Engineer: The target is an S-type pyocin domain-containing protein from Pantoea.

Target sequence: MLSNSYGETNARGKYSGREYNKDKAGGPIQELDWRTASIDREGVDKVKLHTGRFGESSENTVMIDRLEKILTGELQATDTDKRFYTHEVRELERYRSLGVSDGSVPENNYEVWNNTHTATLEYYKLSSDEALLYAPEALNPLE

Starting minibinder: MNIYERIAEAIKTMNEEQLETIIIALKIIVRLVIASGGDDDDIQNLDDNIFKAQMKLPEVRKQ

The predicted pose of the binder on its target:
């Protein structure tokens, strides 16, 4: 029995250790490889759409600025950039599968986020360590 | 109330500066818990409070 704001849970992510509801996570988990990510304009626009629904965030702003520079050739994509990019794109797809309109914030937002976020981490066999998704300069916004 | 419930309750009445501060503080705590090999449940509960604070920020900024 789980009473936290992330609703009833019925599974635990094998790699993330997070409790979630696998039946409300936007579909079955696929096995994907972030290393093969091809960062392009369409995908970066999806990242902006999805991250924007959560409001302004300094760490996401930093990562999006990095993605824009990768698109122009000013930066080379790191493993972290690829993990962030693919994570946000796949998480958006899970939101869409759950019927959440693009850019909207559902009434039970933390529950929806927890279920989709956890399932997306499992796609790529990632722990919940934010350093896997965020470059060091994004994690230290006070610098 | 446990510590996570106390934090969640406090977030409800925080102003913009307090929310910005608590988000930074909670993220530092999460990193320390991860680095020490801490409990996954503690990490998830801290993430829950971070998310609540992040979603509260735009509400406060509208006022």

Analyst: All the complexes here are modelled, so every binding outcome is a prediction rather than a measurement.

Engineer: What does the binder replacement R31E do?

Analyst: It is predicted to be harmful. R31, on the binder's second helix, forms a salt bridge with target E130 and a hydrogen bond to the backbone of target L139. The glutamate variant cannot be placed reliably, perhaps because E130 repels it. The starting design remains the reference, the best so far against which each round is compared.

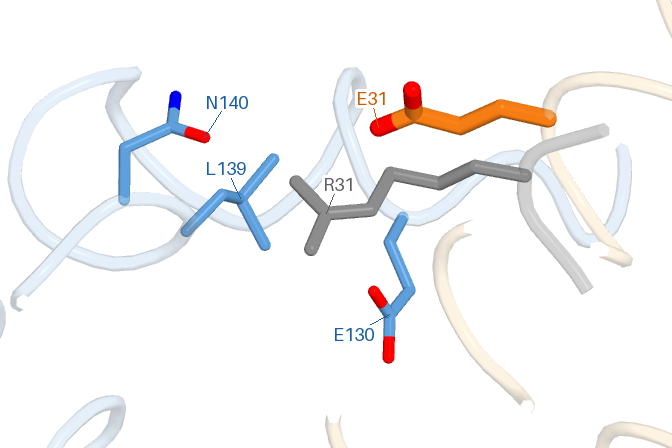
R31E near target E130 and L139, with the old side chain gray, the new one orange and target residues blue. Only one of the repeated predictions is pictured each time, with dashes for its possible hydrogen bonds; the text follows the consensus of the predictions, so the two can differ.

Engineer: And N45S, on the third helix?

Analyst: That is predicted to be harmless. Asparagine and serine both only graze target Y6, so there seems little to lose, although binder F51 slips away from target N109.

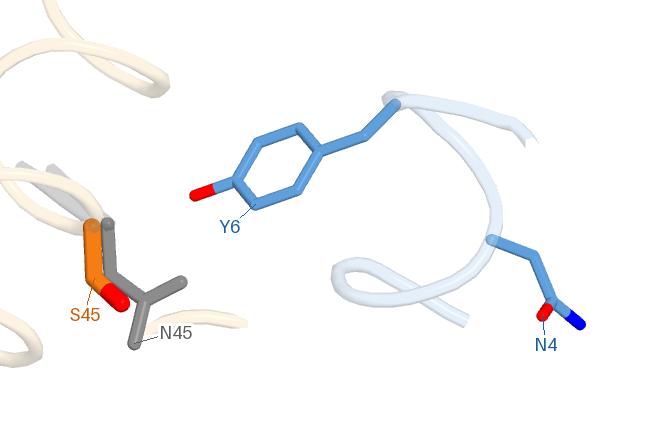
N45S beside target N4 and Y6.

Engineer: What about V30R, on the second helix?

Analyst: This replacement is predicted to be helpful and joins the reference. Valine has no lasting contact, whereas arginine reaches the backbone of target S128 and forms a hydrogen bond. That apparently outweighs lying near another positive charge, target R18.

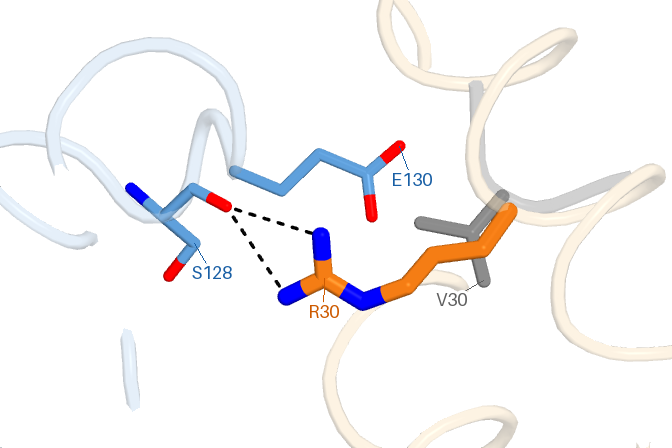
V30R with target S128 and E130.

Engineer: How does N45H fare?

Analyst: The prediction is neutral, so N45 stays. Histidine turns a glancing contact with target Y6 into hydrogen bonding, but with no evident benefit.

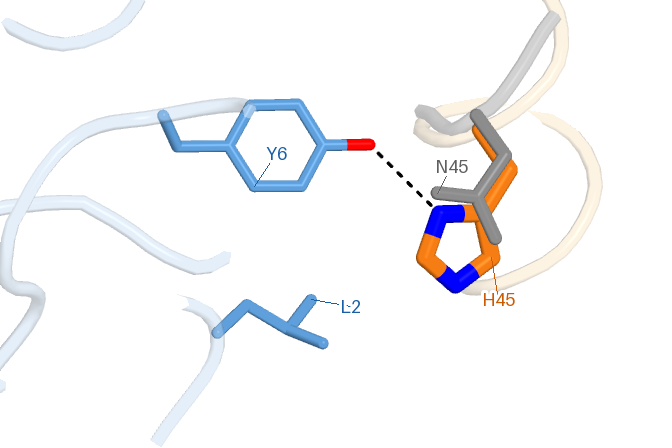
N45H near target L2 and Y6.

Engineer: Suppose the new arginine becomes lysine, R30K?

Analyst: That is predicted to be harmful. Lysine keeps the charge but loses the bond to target S128 and only brushes target E130. Arginine's longer reach and branched hydrogen-bonding tip probably matter here.

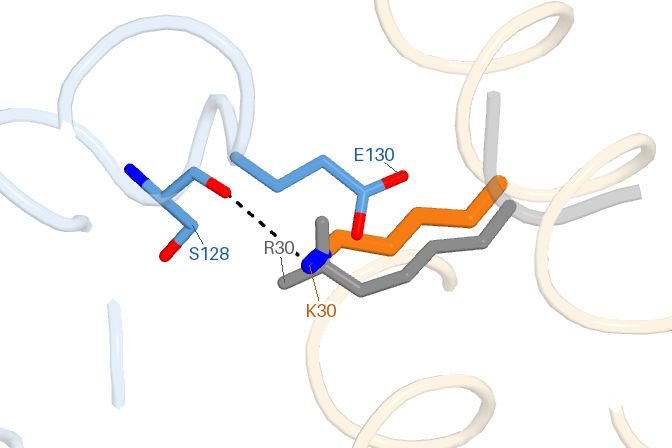
R30K beside target S128 and E130.

Engineer: What happens with D47E, on the third helix?

Analyst: It comes out as harmful in the prediction. Either acid forms a salt bridge with target R18, but now binder D48 also pairs with R18, and binder R31 lets go of target L139. The extra carbon may unsettle the surrounding fit.

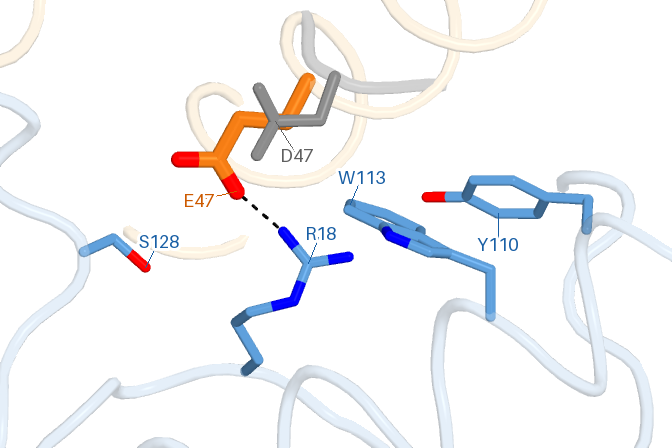
D47E among target R18, Y110, W113 and S128.

Engineer: And R31V?

Analyst: A harmful effect is predicted. Arginine lies against target E130, L139 and P141, while the short, uncharged valine keeps no stable contact. Binder D48 settles against target Y6, apparently without making up the loss.

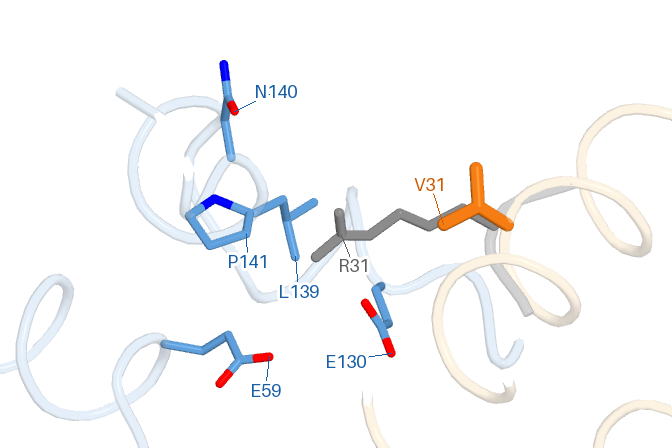
R31V near target E130, L139 and P141.

Engineer: What does D47N do?

Analyst: It is predicted to be very harmful. Asparagine is close to aspartate in size but uncharged, and the salt bridge to target R18 disappears. The binder shifts, its R30 losing target S128 and its R31 losing the bridge to target E130. Binder D48 takes up R18, but that seems a poor substitute.

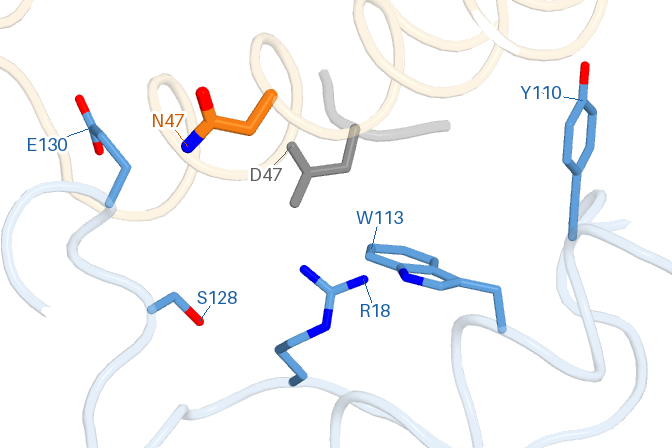
D47N with target R18, S128 and E130.

Engineer: How about its neighbour, with D48Y?

Analyst: This one is predicted to be helpful, and the reference now carries Y48 alongside R30. Aspartate hydrogen-bonds to target S5 and contacts target Y110. Tyrosine spreads across target L2, S5, Y6 and Y110, a largely aromatic and nonpolar patch that plausibly suits a ring better than a charge. Binder Y4 and N45 also come to rest against L2.

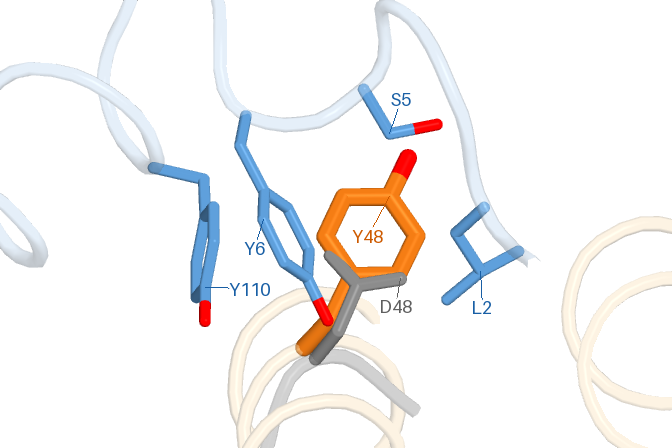
D48Y among target L2, S5, Y6 and Y110.

Engineer: What is the outcome for D47Q?

Analyst: Glutamine is predicted to be harmful. It still leans on target W113, as aspartate does in this reference, but cannot form the salt bridge with target R18. Binder Q44 also loses some contact with target Y6 and E19.

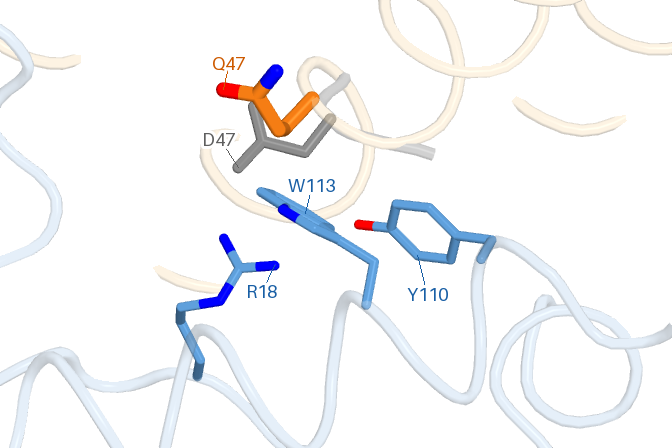
D47Q beside target R18, Y110 and W113.

Engineer: And N45W?

Analyst: It is predicted to be harmless, and is not kept. Tryptophan adds contact with target S5 and stays against target L2, but binder Y4 and Y48 lose L2. The gains and losses may cancel.

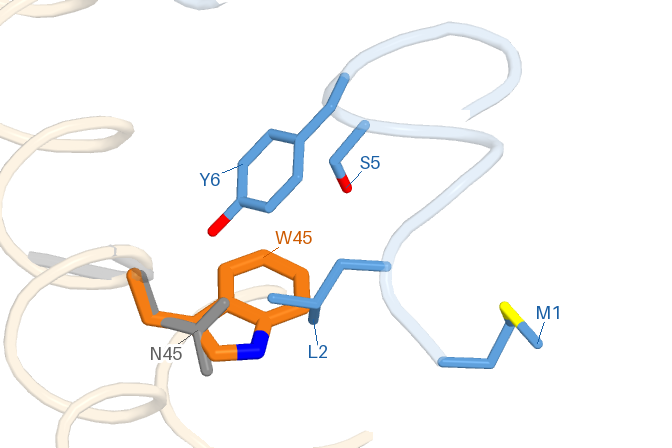
N45W near target L2, S5 and Y6.

Engineer: What comes of R31F?

Analyst: Essentially no change is predicted, so R31 stays. Phenylalanine gives up the bonds to target E130 and L139 and finds no regular partner. The contacts do not explain why it is tolerated when valine is not, though the reference differs between those rounds.

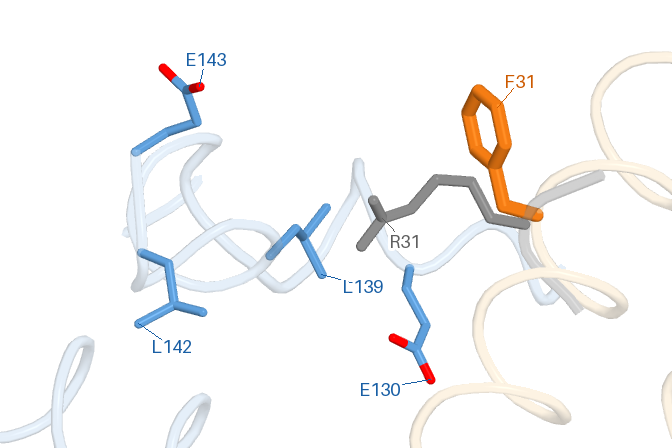
R31F with target E130, L139 and L142.

Engineer: What about N2H, in the binder's opening loop?

Analyst: The prediction calls it harmless. Histidine sits more closely against target M1 than asparagine does, but this contact between chain ends seems to count for little. The reference is unchanged.

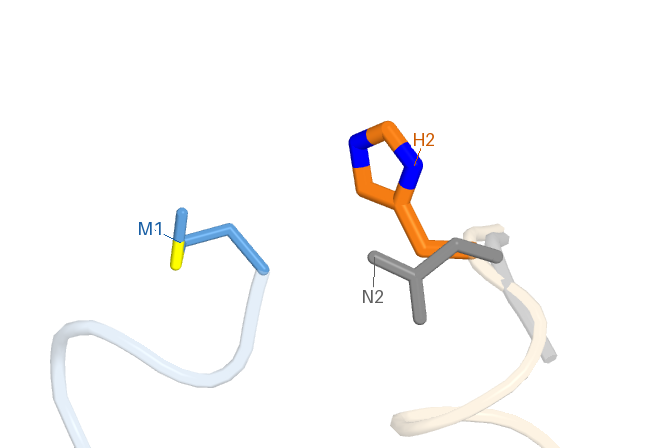
N2H beside target M1.

Engineer: How does R30K fare with Y48 in place?

Analyst: It is again predicted to be harmful. This time lysine forms a salt bridge with target E130, yet it still lacks the bond to the backbone of target S128. That suggests the backbone bond is worth more here than a charge pair.

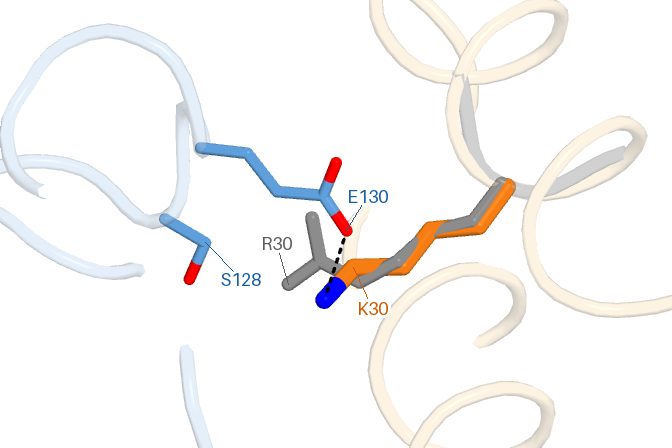
R30K near target S128 and E130.

Engineer: And D47Y?

Analyst: That replacement is predicted to be severely harmful. The variant has no dependable placement, so its contacts are unknown. Tyrosine removes the charge that pairs with target R18 and may be too bulky beside target W113.

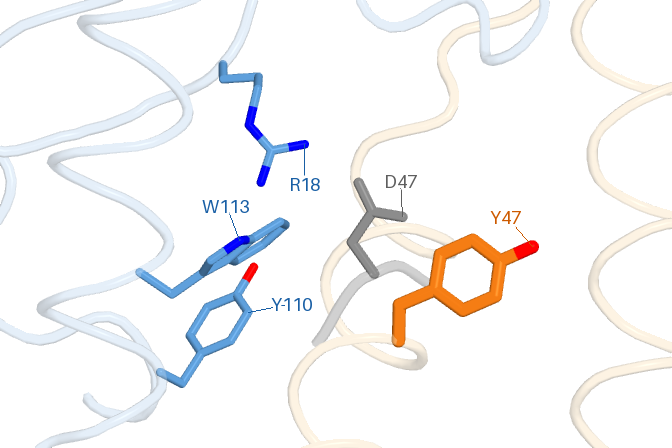
D47Y laid onto the earlier design's pose, with target R18, Y110 and W113.

Engineer: What does A8I do, on the first helix?

Analyst: The predicted effect is harmful. Alanine skims target L2, while isoleucine holds no contact, and binder E5 and M55 lose target M1 and V105 respectively. The larger, branched side chain may disturb how the helices sit.

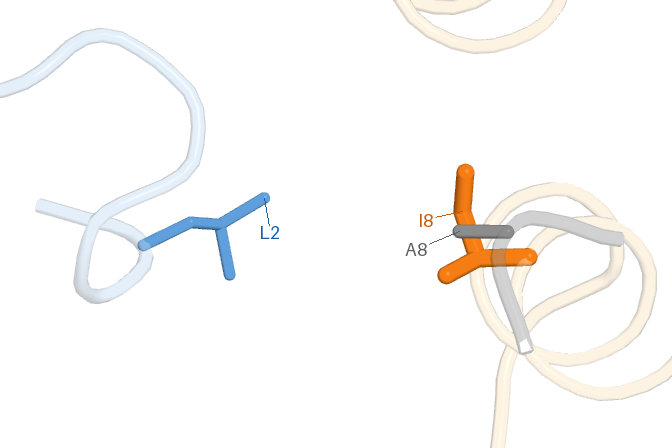
A8I near target L2.

Engineer: How about Y48H?

Analyst: Histidine is predicted to be harmless, though Y48 remains in the reference. The smaller ring loses target L2 but still covers target S5, Y6 and Y110 and hydrogen-bonds to S5. Either ring appears to serve this patch.

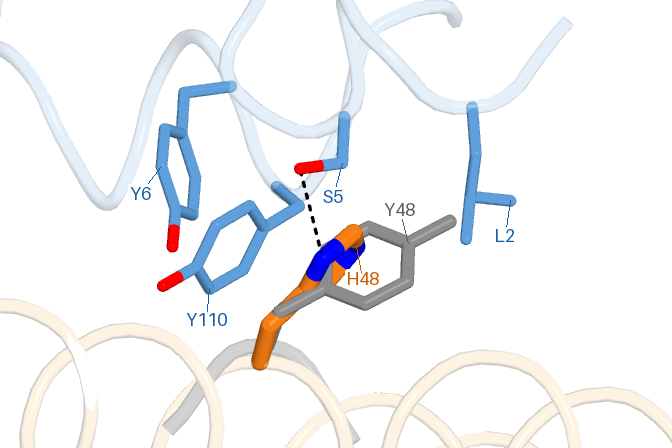
Y48H among target L2, S5, Y6 and Y110.

Engineer: What happens with P58N, late in the third helix?

Analyst: It is predicted to be helpful and enters the reference. Proline makes no persistent contact, whereas asparagine hydrogen-bonds to the backbone of target F54. Binder Q54 gains a bond to the backbone of target E56, although binder M55 leaves target V105. Removing proline may also let the helix form more regularly.

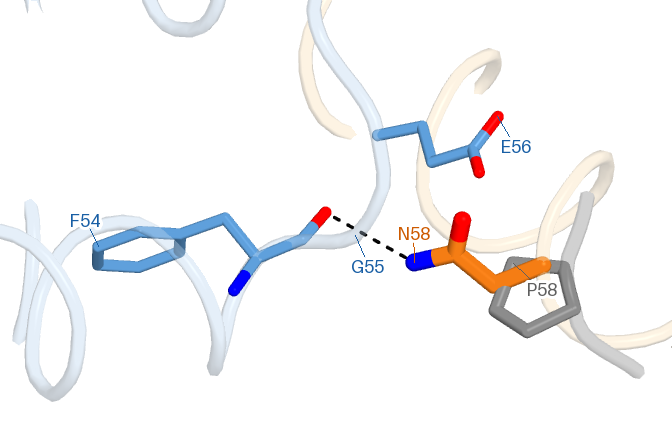
P58N beside target F54, G55 and E56.

Engineer: And D47I?

Analyst: The prediction is strongly harmful, with no trustworthy arrangement of the complex. Isoleucine offers target R18 neither a charge nor a polar group, which likely explains much of the loss.

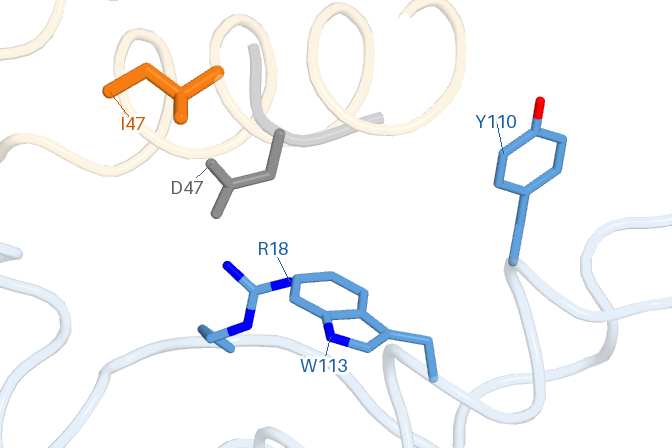
D47I with target R18, Y110 and W113.

Engineer: Which design comes out best overall?

Analyst: The one carrying V30R, D48Y and P58N, which is predicted to bind far better than the start.

Its sequence: MNIYERIAEAIKTMNEEQLETIIIALKIIRRLVIASGGDDDDIQNLDYNIFKAQMKLNEVRKQ

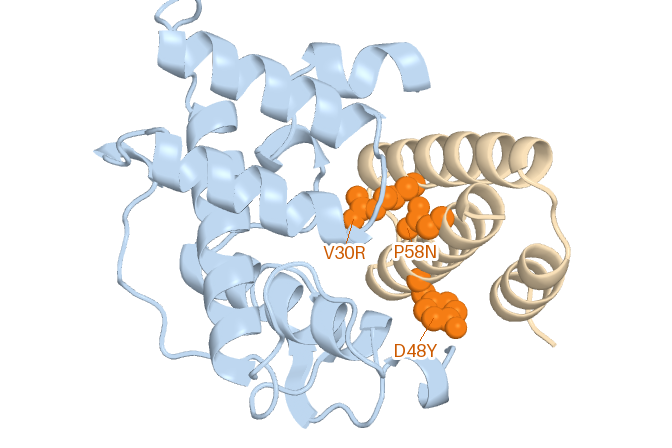
The final complex, with the target pale blue, the binder pale orange and the side chains of V30R, D48Y and P58N as orange spheres.

Engineer: So what does this target want from a binder?

Analyst: Above all, the predictions favor aspartate at binder position 47, facing target R18. Both charge and length seem to matter, since even glutamate falls short. They also favor arginine at 30 to reach the backbone of target S128, a tyrosine or histidine ring at 48 against target Y6 and Y110, and asparagine at 58 to meet the backbone of target F54.

Binder Q44 hydrogen-bonds to target E19 and N114, binder F51 nestles among target F54, Y110 and W113, and binder K27 pairs with target E59, though no round tests these positions. Binder positions 2 and 45 accept the replacements tried without gain. The predictions argue against replacing D47, against lysine at 30 or isoleucine at 8, and against glutamate or valine at 31, where arginine and phenylalanine do about equally well.